# A minibinder against a bacterial polymerase beta nucleotidyltransferase domain

## The starting complex

The starting design was a 94-residue minibinder that lay with its first two helices against the target, a bacterial polymerase beta nucleotidyltransferase domain-containing protein. All structures and binding outcomes described here were computed, and none was measured.

Target sequence: MTEIIPLKHYHFLGELVSLPFVEAVYLFGSRARGDHRERSDIDLAVFCPSASAQDWLQVLAIVEQADTLLTIDCVRLDAEPENSPLRAAIERDKKVLYER

Starting binder sequence: SKEEEFFEELRDAIEEVMERLFKLAGGNSPKEIKYRKELKELYREAKKAGIKDIEYAKELYDKLMSVKKGLGVDDKELDELFEEYKNLLEKHNQ

In silico complex, binder last:
């Protein structure tokens, strides 16, 4: 049993999905695979193809002020090169936290 | 090694104190918002530096105790976590 469900209780996720340019938020990495430790990083991939650089700063600000001490590694999925190893790992492991 | 195991144990104790303080500062008062921000900064600094020297851990203890006092919380679990942290600091000096 994975413990992905507790992450939906964080207020920062609600703040992220309220941004009009955010189209999807995915969990990836060890938490998505279920092999994480309790204090493992939260690895998020955000899909926001219409976002400006300034819009992306809003995403980073929300993450920075998140209601958790855990480190949130936030990746802009639409900015990752199509054949990058990171993008492949995200696609392999991802769990949907939000899709418009 | 024994030293690596000690500092891993110390890091776990520190993180437990920080997590409990963060939870206890969960309201929306200006004081709680201030201390949550301070706790996040301390957590990032500790993670970046790694808990690898005892003087840093002693200084961090004092900072975290100041947060507890500033919040004005009375919490048995937090007190036990601080005691575990303190015991590890004293154990290293032996």
């Amino acid at each position: 049993m994975t413990e992905i469900i507790p992450l939906k209780h964080y207020h920062f996720l609600g703040e992220l999905v309220s941004l009009p340019f955010v189209e999807a938020v995915y969990l990836f990495g060890s938490r998505a695979r279920g092999d994480h430790r309790e204090r493992s990083d939260i690895d998020l991939a955000v899909f926001c193809p219409s976002a400006s650089a300034q819009d992306w700063l809003q995403v980073l600000a929300i993450v920075e002020q998140a209601d958790t001490l855990l480190t949130i590694d936030c990746v802009r999925l639409d900015a990752e090169p199509e054949n990058s190893p990171l993008r492949a790992a995200i696609e392999r492991d991802k769990k949907v936290l939000y899709e418009r | 090694s024994k030293e690596e195991e000690f500092f891993e144990e110390l890091r776990d104790a520190i993180e437990e104190v920080m997590e409990r303080l963060f939870k206890l500062a969960g309201g929306n008062s200006p004081k709680e918002i201030k201390y949550r921000k301070e706790l996040k900064e301390l957590y990032r600094e500790a993670k970046k530096a790694g808990i690898k020297d005892i003087e840093y851990a002693k200084e961090l203890y004092d900072k975290l105790m100041s947060v507890k006092k500033g919040l004005g919380v009375d919490d048995k679990e937090l007190d036990e976590l601080f005691e575990e942290y303190k015991n590890l600091l004293e154990k290293h000096n032996q």

On binder helix 1, Glu15 and Glu19 formed salt bridges with target Arg39, while Phe22 rested on the target loop of Asp67, Thr68 and Leu69. On helix 2, Tyr43 also contacted target Leu69, and Lys40 hydrogen-bonded to the backbone of target Glu64 and Ala66. Binder Arg44 and Lys47 paired with target Glu64 and Asp41, respectively.

Each mutant was built on and compared with the best design up to that point, called the reference.

## Helix 1 and the target loops

Carrying F22I, the binder was predicted to interact far more strongly with the target than the starting design did. Ile22 covered the same target residues as the phenylalanine, Asp67 to Leu69, but the pose shifted. Binder Glu19 gave up its salt bridge with target Arg39 and instead hydrogen-bonded to Thr68 and the Leu69 backbone, while binder Lys40 lost its bond to the target Glu64 backbone. The smaller, branched side chain probably let helix 1 settle better against the loop. This mutant became the reference.

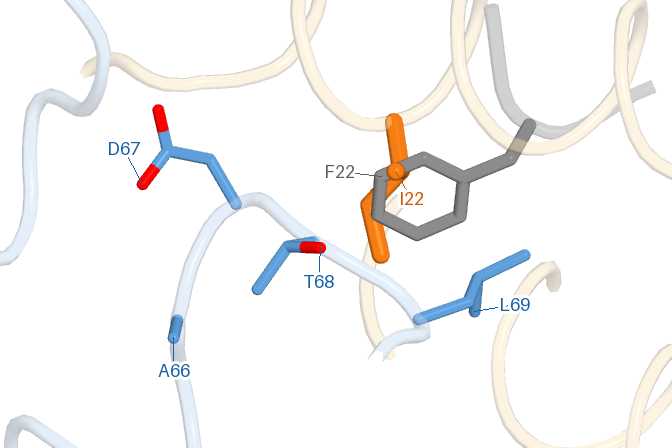
F22I beside target Ala66 to Leu69, with the old side chain in gray, the new one in orange and target residues in blue. Throughout, dashed lines are the polar contacts of just the one model drawn; only those that persist from model to model count as bonds in the text.

On the next prediction, E16H/K23L would make binding stronger. Binder Glu16 had sat near the like charge of target Glu38, whereas His16 hydrogen-bonded to that residue and contacted Thr2. Binder Lys23 had bonded to target His9, and Leu23 lay against Tyr10 instead. Binder Glu19 also regained target Arg39 and reached Tyr10, and binder Met18 met target Leu69. Charge relief and nonpolar packing may both have contributed, although this mutant could not separate them. Both edits were carried forward.

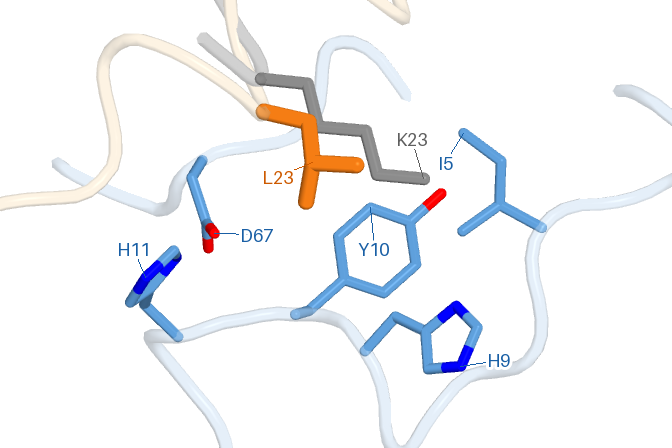
K23L with target Ile5, His9, Tyr10, His11 and Asp67.

E19K/R36K was expected to weaken the complex greatly. No reliable pose emerged. In the reference, binder Glu19 linked target Tyr10, Arg39, Thr68 and Leu69, and binder Arg36 on helix 2 bonded to the target Gln65 backbone and lay against Asp67. Either substitution could have been responsible.

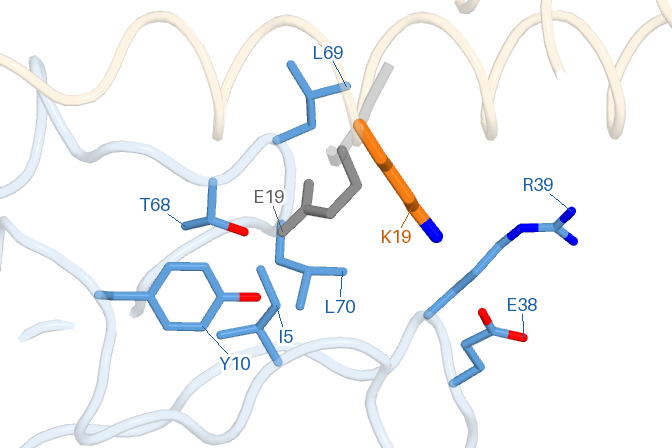
E19K with target Tyr10, Glu38, Arg39, Thr68 and Leu69.

With E19P, the modelled interaction was far weaker than that of the reference. Pro19 touched only target Leu69, and the bonds from binder His16 to target Glu38 and from binder Tyr43 to target Arg39 also disappeared. Proline has no carboxylate to accept hydrogen bonds, and it may have distorted helix 1 as well.

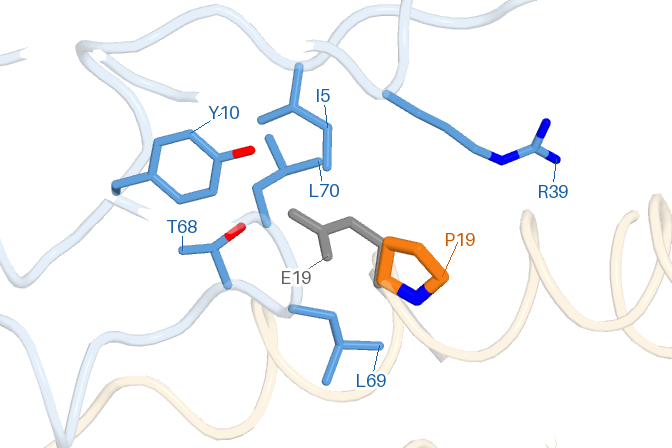
E19P with target Tyr10, Arg39, Thr68 and Leu69.

E19K alone would, by prediction, make binding much weaker. The binder again could not be placed with confidence, so the earlier loss did not require R36K. Lysine presumably brought a positive charge next to target Arg39 while removing the acceptor for the surrounding hydrogen-bond donors.

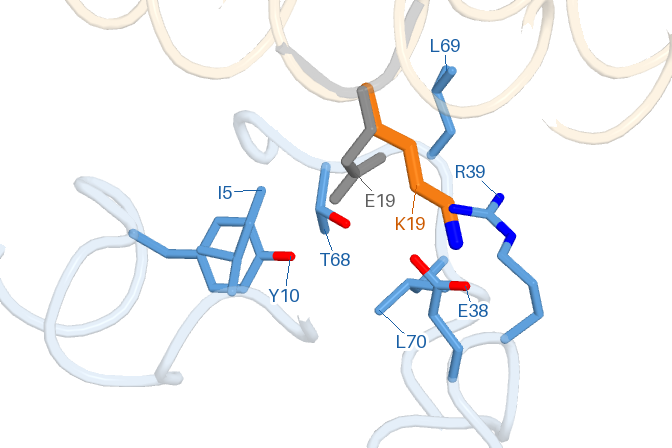
E19K laid onto the reference pose, with target Tyr10, Arg39, Thr68 and Leu69.

L23E was also expected to destabilize the complex severely. Binder Leu23 had packed against target Tyr10, but Glu23 only grazed His9 and Asp67. Binder Glu19 lost target Tyr10 and binder Met18 lost target Leu69, and new bonds from the binder's connecting loop to target His11 and Glu15 did not compensate. A negative charge near target Asp67 was probably unfavorable.

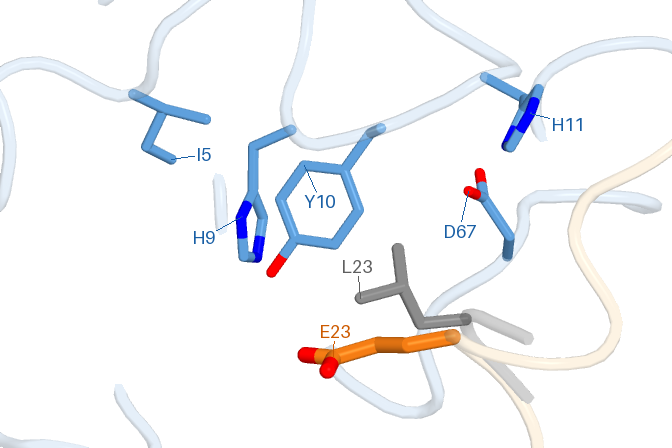
L23E with target His9, Tyr10, His11 and Asp67.

## The two helices and their connecting loop

Carrying K40N, the binder formed a far weaker predicted interaction than the reference. Its position on the target became uncertain. Binder Lys40 had lain along target Gln65 and bonded to the backbone of Ala66 and Thr68. Asparagine, short and neutral, probably could not replace an amine reaching those carbonyls.

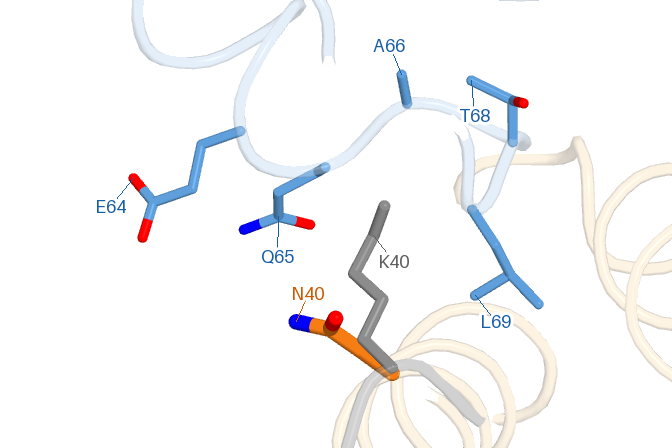
K40N laid onto the reference pose, with target Gln65, Ala66 and Thr68.

According to the prediction, E19D/L39Y would make binding much weaker. No dependable pose was found. Aspartate retained the charge of binder Glu19 with less reach, and tyrosine added bulk where binder Leu39 had only brushed target Leu69. The loss could not be assigned to either edit alone.

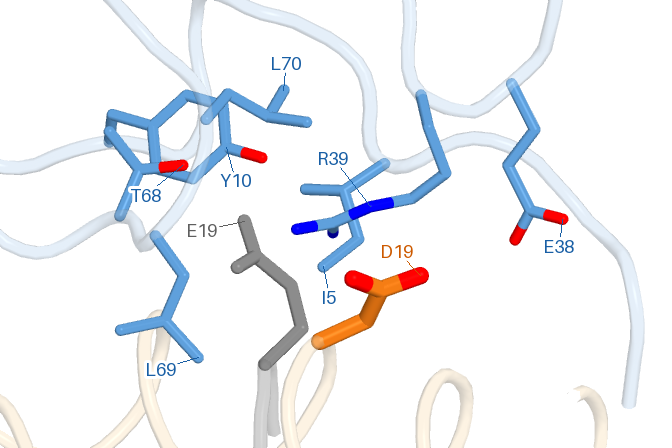
E19D laid onto the reference pose, with target Tyr10, Arg39, Thr68 and Leu69.

L23S was expected to leave the complex essentially unchanged. Ser23 still contacted target Tyr10, and binder His16 gained a contact with target Ile4. A large hydrophobic side chain thus appeared unnecessary at this position. The reference kept Leu23.

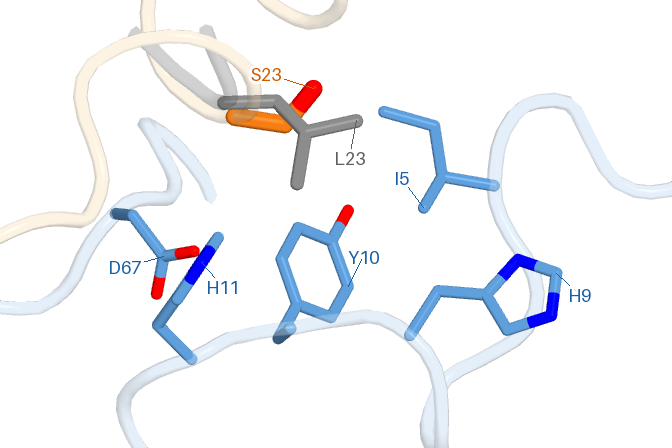
L23S with target Ile5, His9, Tyr10 and His11.

With G26N/N28G in the connecting loop, the computed interaction fell below that of the reference. Both original residues had been marginal to the interface. Asn26 now pressed against target His11 and Asp67, Gly28 made no lasting contact, and binder Met18 lost target Leu69. Moving the glycine may have altered the turn between the helices, but neither edit was tested separately.

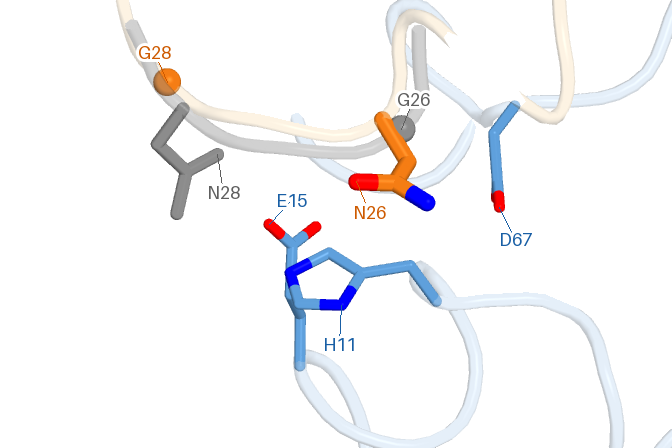
G26N/N28G with target His11, Glu15 and Asp67.

On its prediction, H16K would make binding weaker. Binder His16 had bonded to target Glu38 and touched Thr2, whereas Lys16 held no stable contact, and the packing of binder Met18 on target Leu69 was lost. A complementary charge was apparently insufficient, perhaps because the compact imidazole was better placed than a flexible lysine.

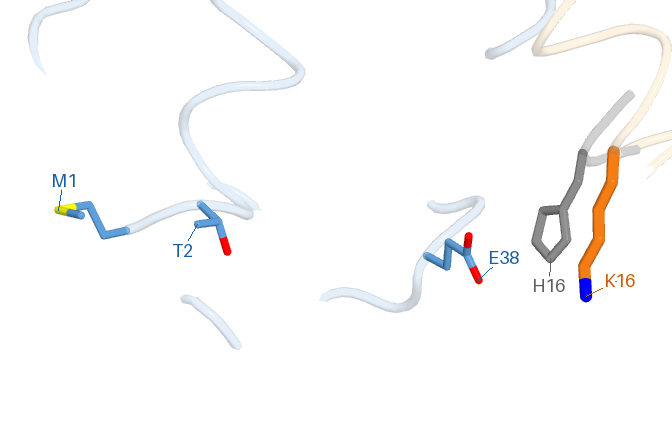
H16K with target Met1, Thr2 and Glu38.

K31E was expected to strengthen the complex. Neither the lysine nor the glutamate at this helix 2 position touched the target consistently, so the contacts did not explain the gain. An acidic residue near the start of a helix can stabilize it, which remained only a possibility here. This mutant became the reference.

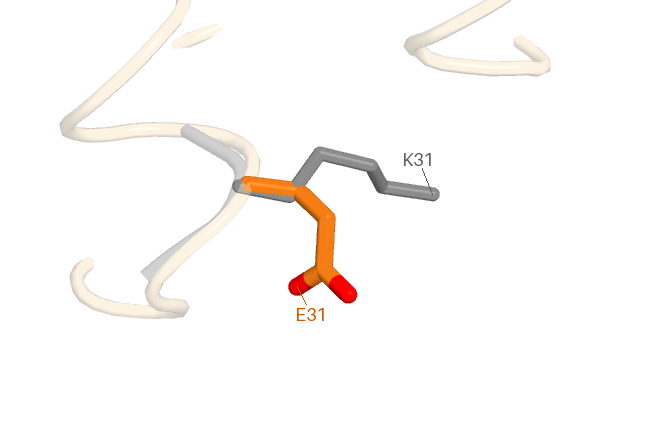
K31E, with no target residue close enough to be drawn.

## Polar and aromatic side chains across the site

Carrying E19W, the binder had a far weaker modelled interaction than the reference. Trp19 spread over target Thr2, Ile4, Leu69 and Leu70 but made none of the glutamate's polar bonds. Binder His16, Met18 and Leu23 also lost contacts, with new ones appearing at Gly26 and Ile33. Added nonpolar surface apparently could not replace the carboxylate network.

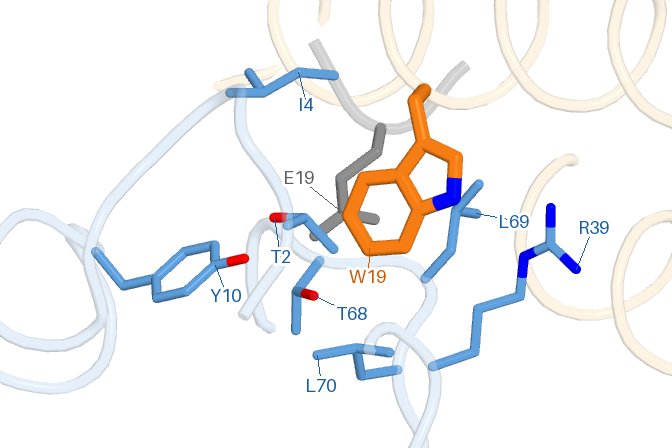
E19W with target Thr2, Ile4, Tyr10, Arg39, Leu69 and Leu70.

K40D would, on this prediction, make binding much weaker. As with asparagine, no convincing pose remained. Aspartate cannot donate the hydrogen bonds that binder Lys40 made to the backbone of target Ala66 and Thr68. Since the neutral replacement had also fared badly, loss of the long, charged donor probably mattered more than repulsion alone.

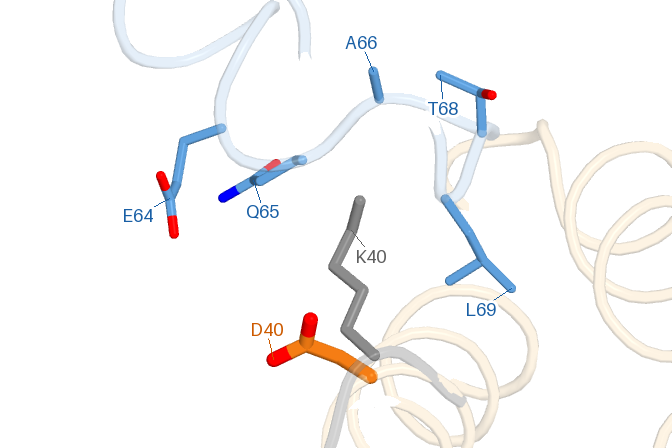
K40D laid onto the reference pose, with target Glu64, Gln65, Ala66 and Thr68.

L23K, which restored the starting residue, was expected to weaken the complex. In this reference, binder Leu23 lay against both target His9 and Tyr10. Lys23 hydrogen-bonded to His9 but left Tyr10. Together with the serine and glutamate mutants, this suggested a preference for an uncharged residue that stays on Tyr10.

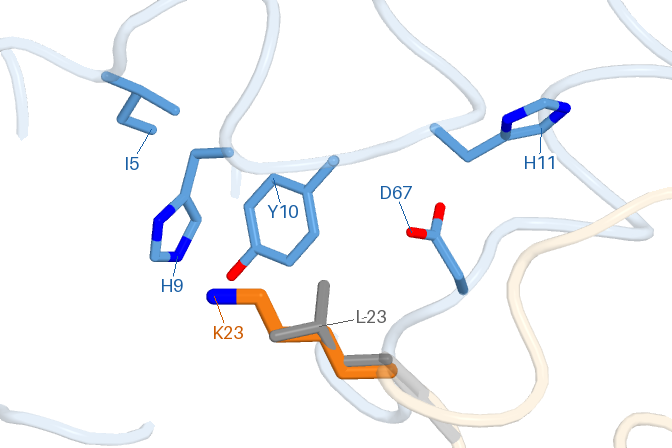
L23K with target His9, Tyr10, His11 and Asp67.

With H16Q/Y43K, the predicted interaction was far weaker than that of the reference. No trustworthy pose was obtained. The edits replaced both binder His16, the partner of target Glu38, and binder Tyr43, which had bonded to target Arg39 and covered Leu69. Lys43 may have repelled Arg39, although its effect was not isolated.

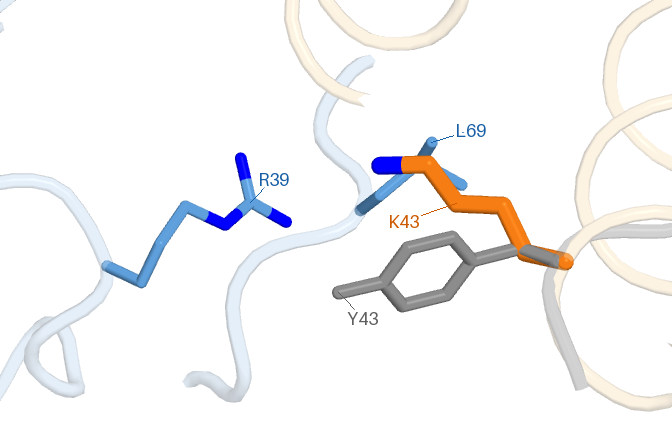
Y43K laid onto the reference pose, with target Arg39 and Leu69.

By prediction, Y43H would make binding about the same. His43 kept the contact with target Leu69 but lost the tyrosine's bond to Arg39, against which binder Glu15 now packed. That bond therefore seemed dispensable while a ring remained on Leu69. The reference retained Tyr43.

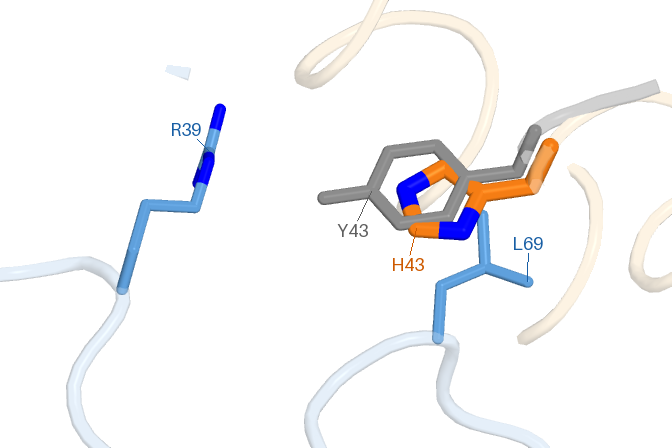
Y43H with target Arg39 and Leu69.

R36N was expected to weaken the complex sharply. The binder had no well-defined placement. Binder Arg36 had bonded to the target Gln65 backbone and lain against the acidic Asp67, a role for which asparagine probably lacked both the length and the charge.

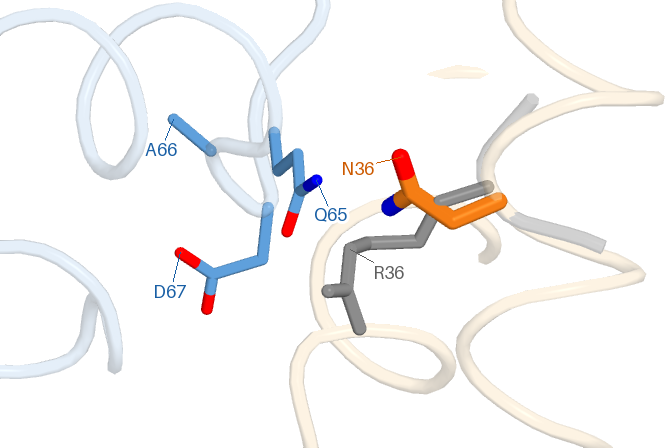
R36N laid onto the reference pose, with target Gln65, Ala66 and Asp67.

## The interface as a whole

The best design carried E16H/F22I/K23L/K31E. It had a confidently modelled interface and was predicted to bind far more strongly than the starting design.

Final binder sequence: SKEEEFFEELRDAIEHVMERLILLAGGNSPEEIKYRKELKELYREAKKAGIKDIEYAKELYDKLMSVKKGLGVDDKELDELFEEYKNLLEKHNQ

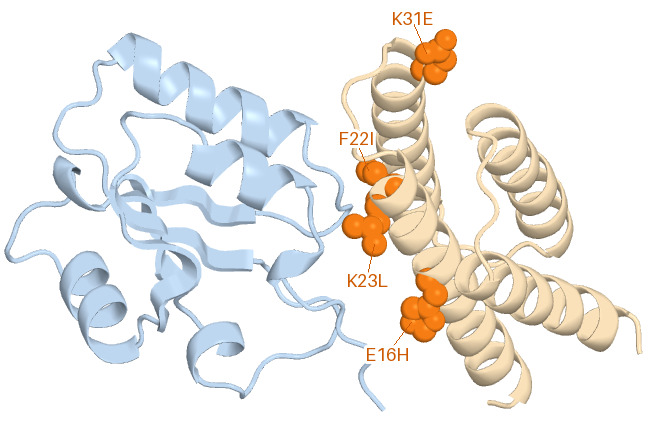
The final complex, with the target in pale blue, the binder in pale orange and side chains that differ from the start as orange spheres.

The predictions favored a binder that gripped the target's Gln65 to Leu69 segment with both helices. Three charged binder residues appeared to carry the interface: Glu19, linking target Tyr10, Arg39, Thr68 and Leu69, and the long, basic Arg36 and Lys40, bonding to the target backbone. Every tested replacement of these was strongly disfavored.

Around them, the predictions favored isoleucine over phenylalanine at binder position 22, histidine at 16 facing target Glu38, an uncharged residue at 23 against target Tyr10, and a ring at 43 on target Leu69. Binder Glu15 and Met18 supplied further contacts with target Arg39 and Leu69, and Glu31 helped without any steady contact. The changes to avoid were a basic, bulky or helix-breaking residue at 19, short side chains at 36 and 40, lysine at 16, either charge at 23, and the glycine–asparagine swap in the connecting loop.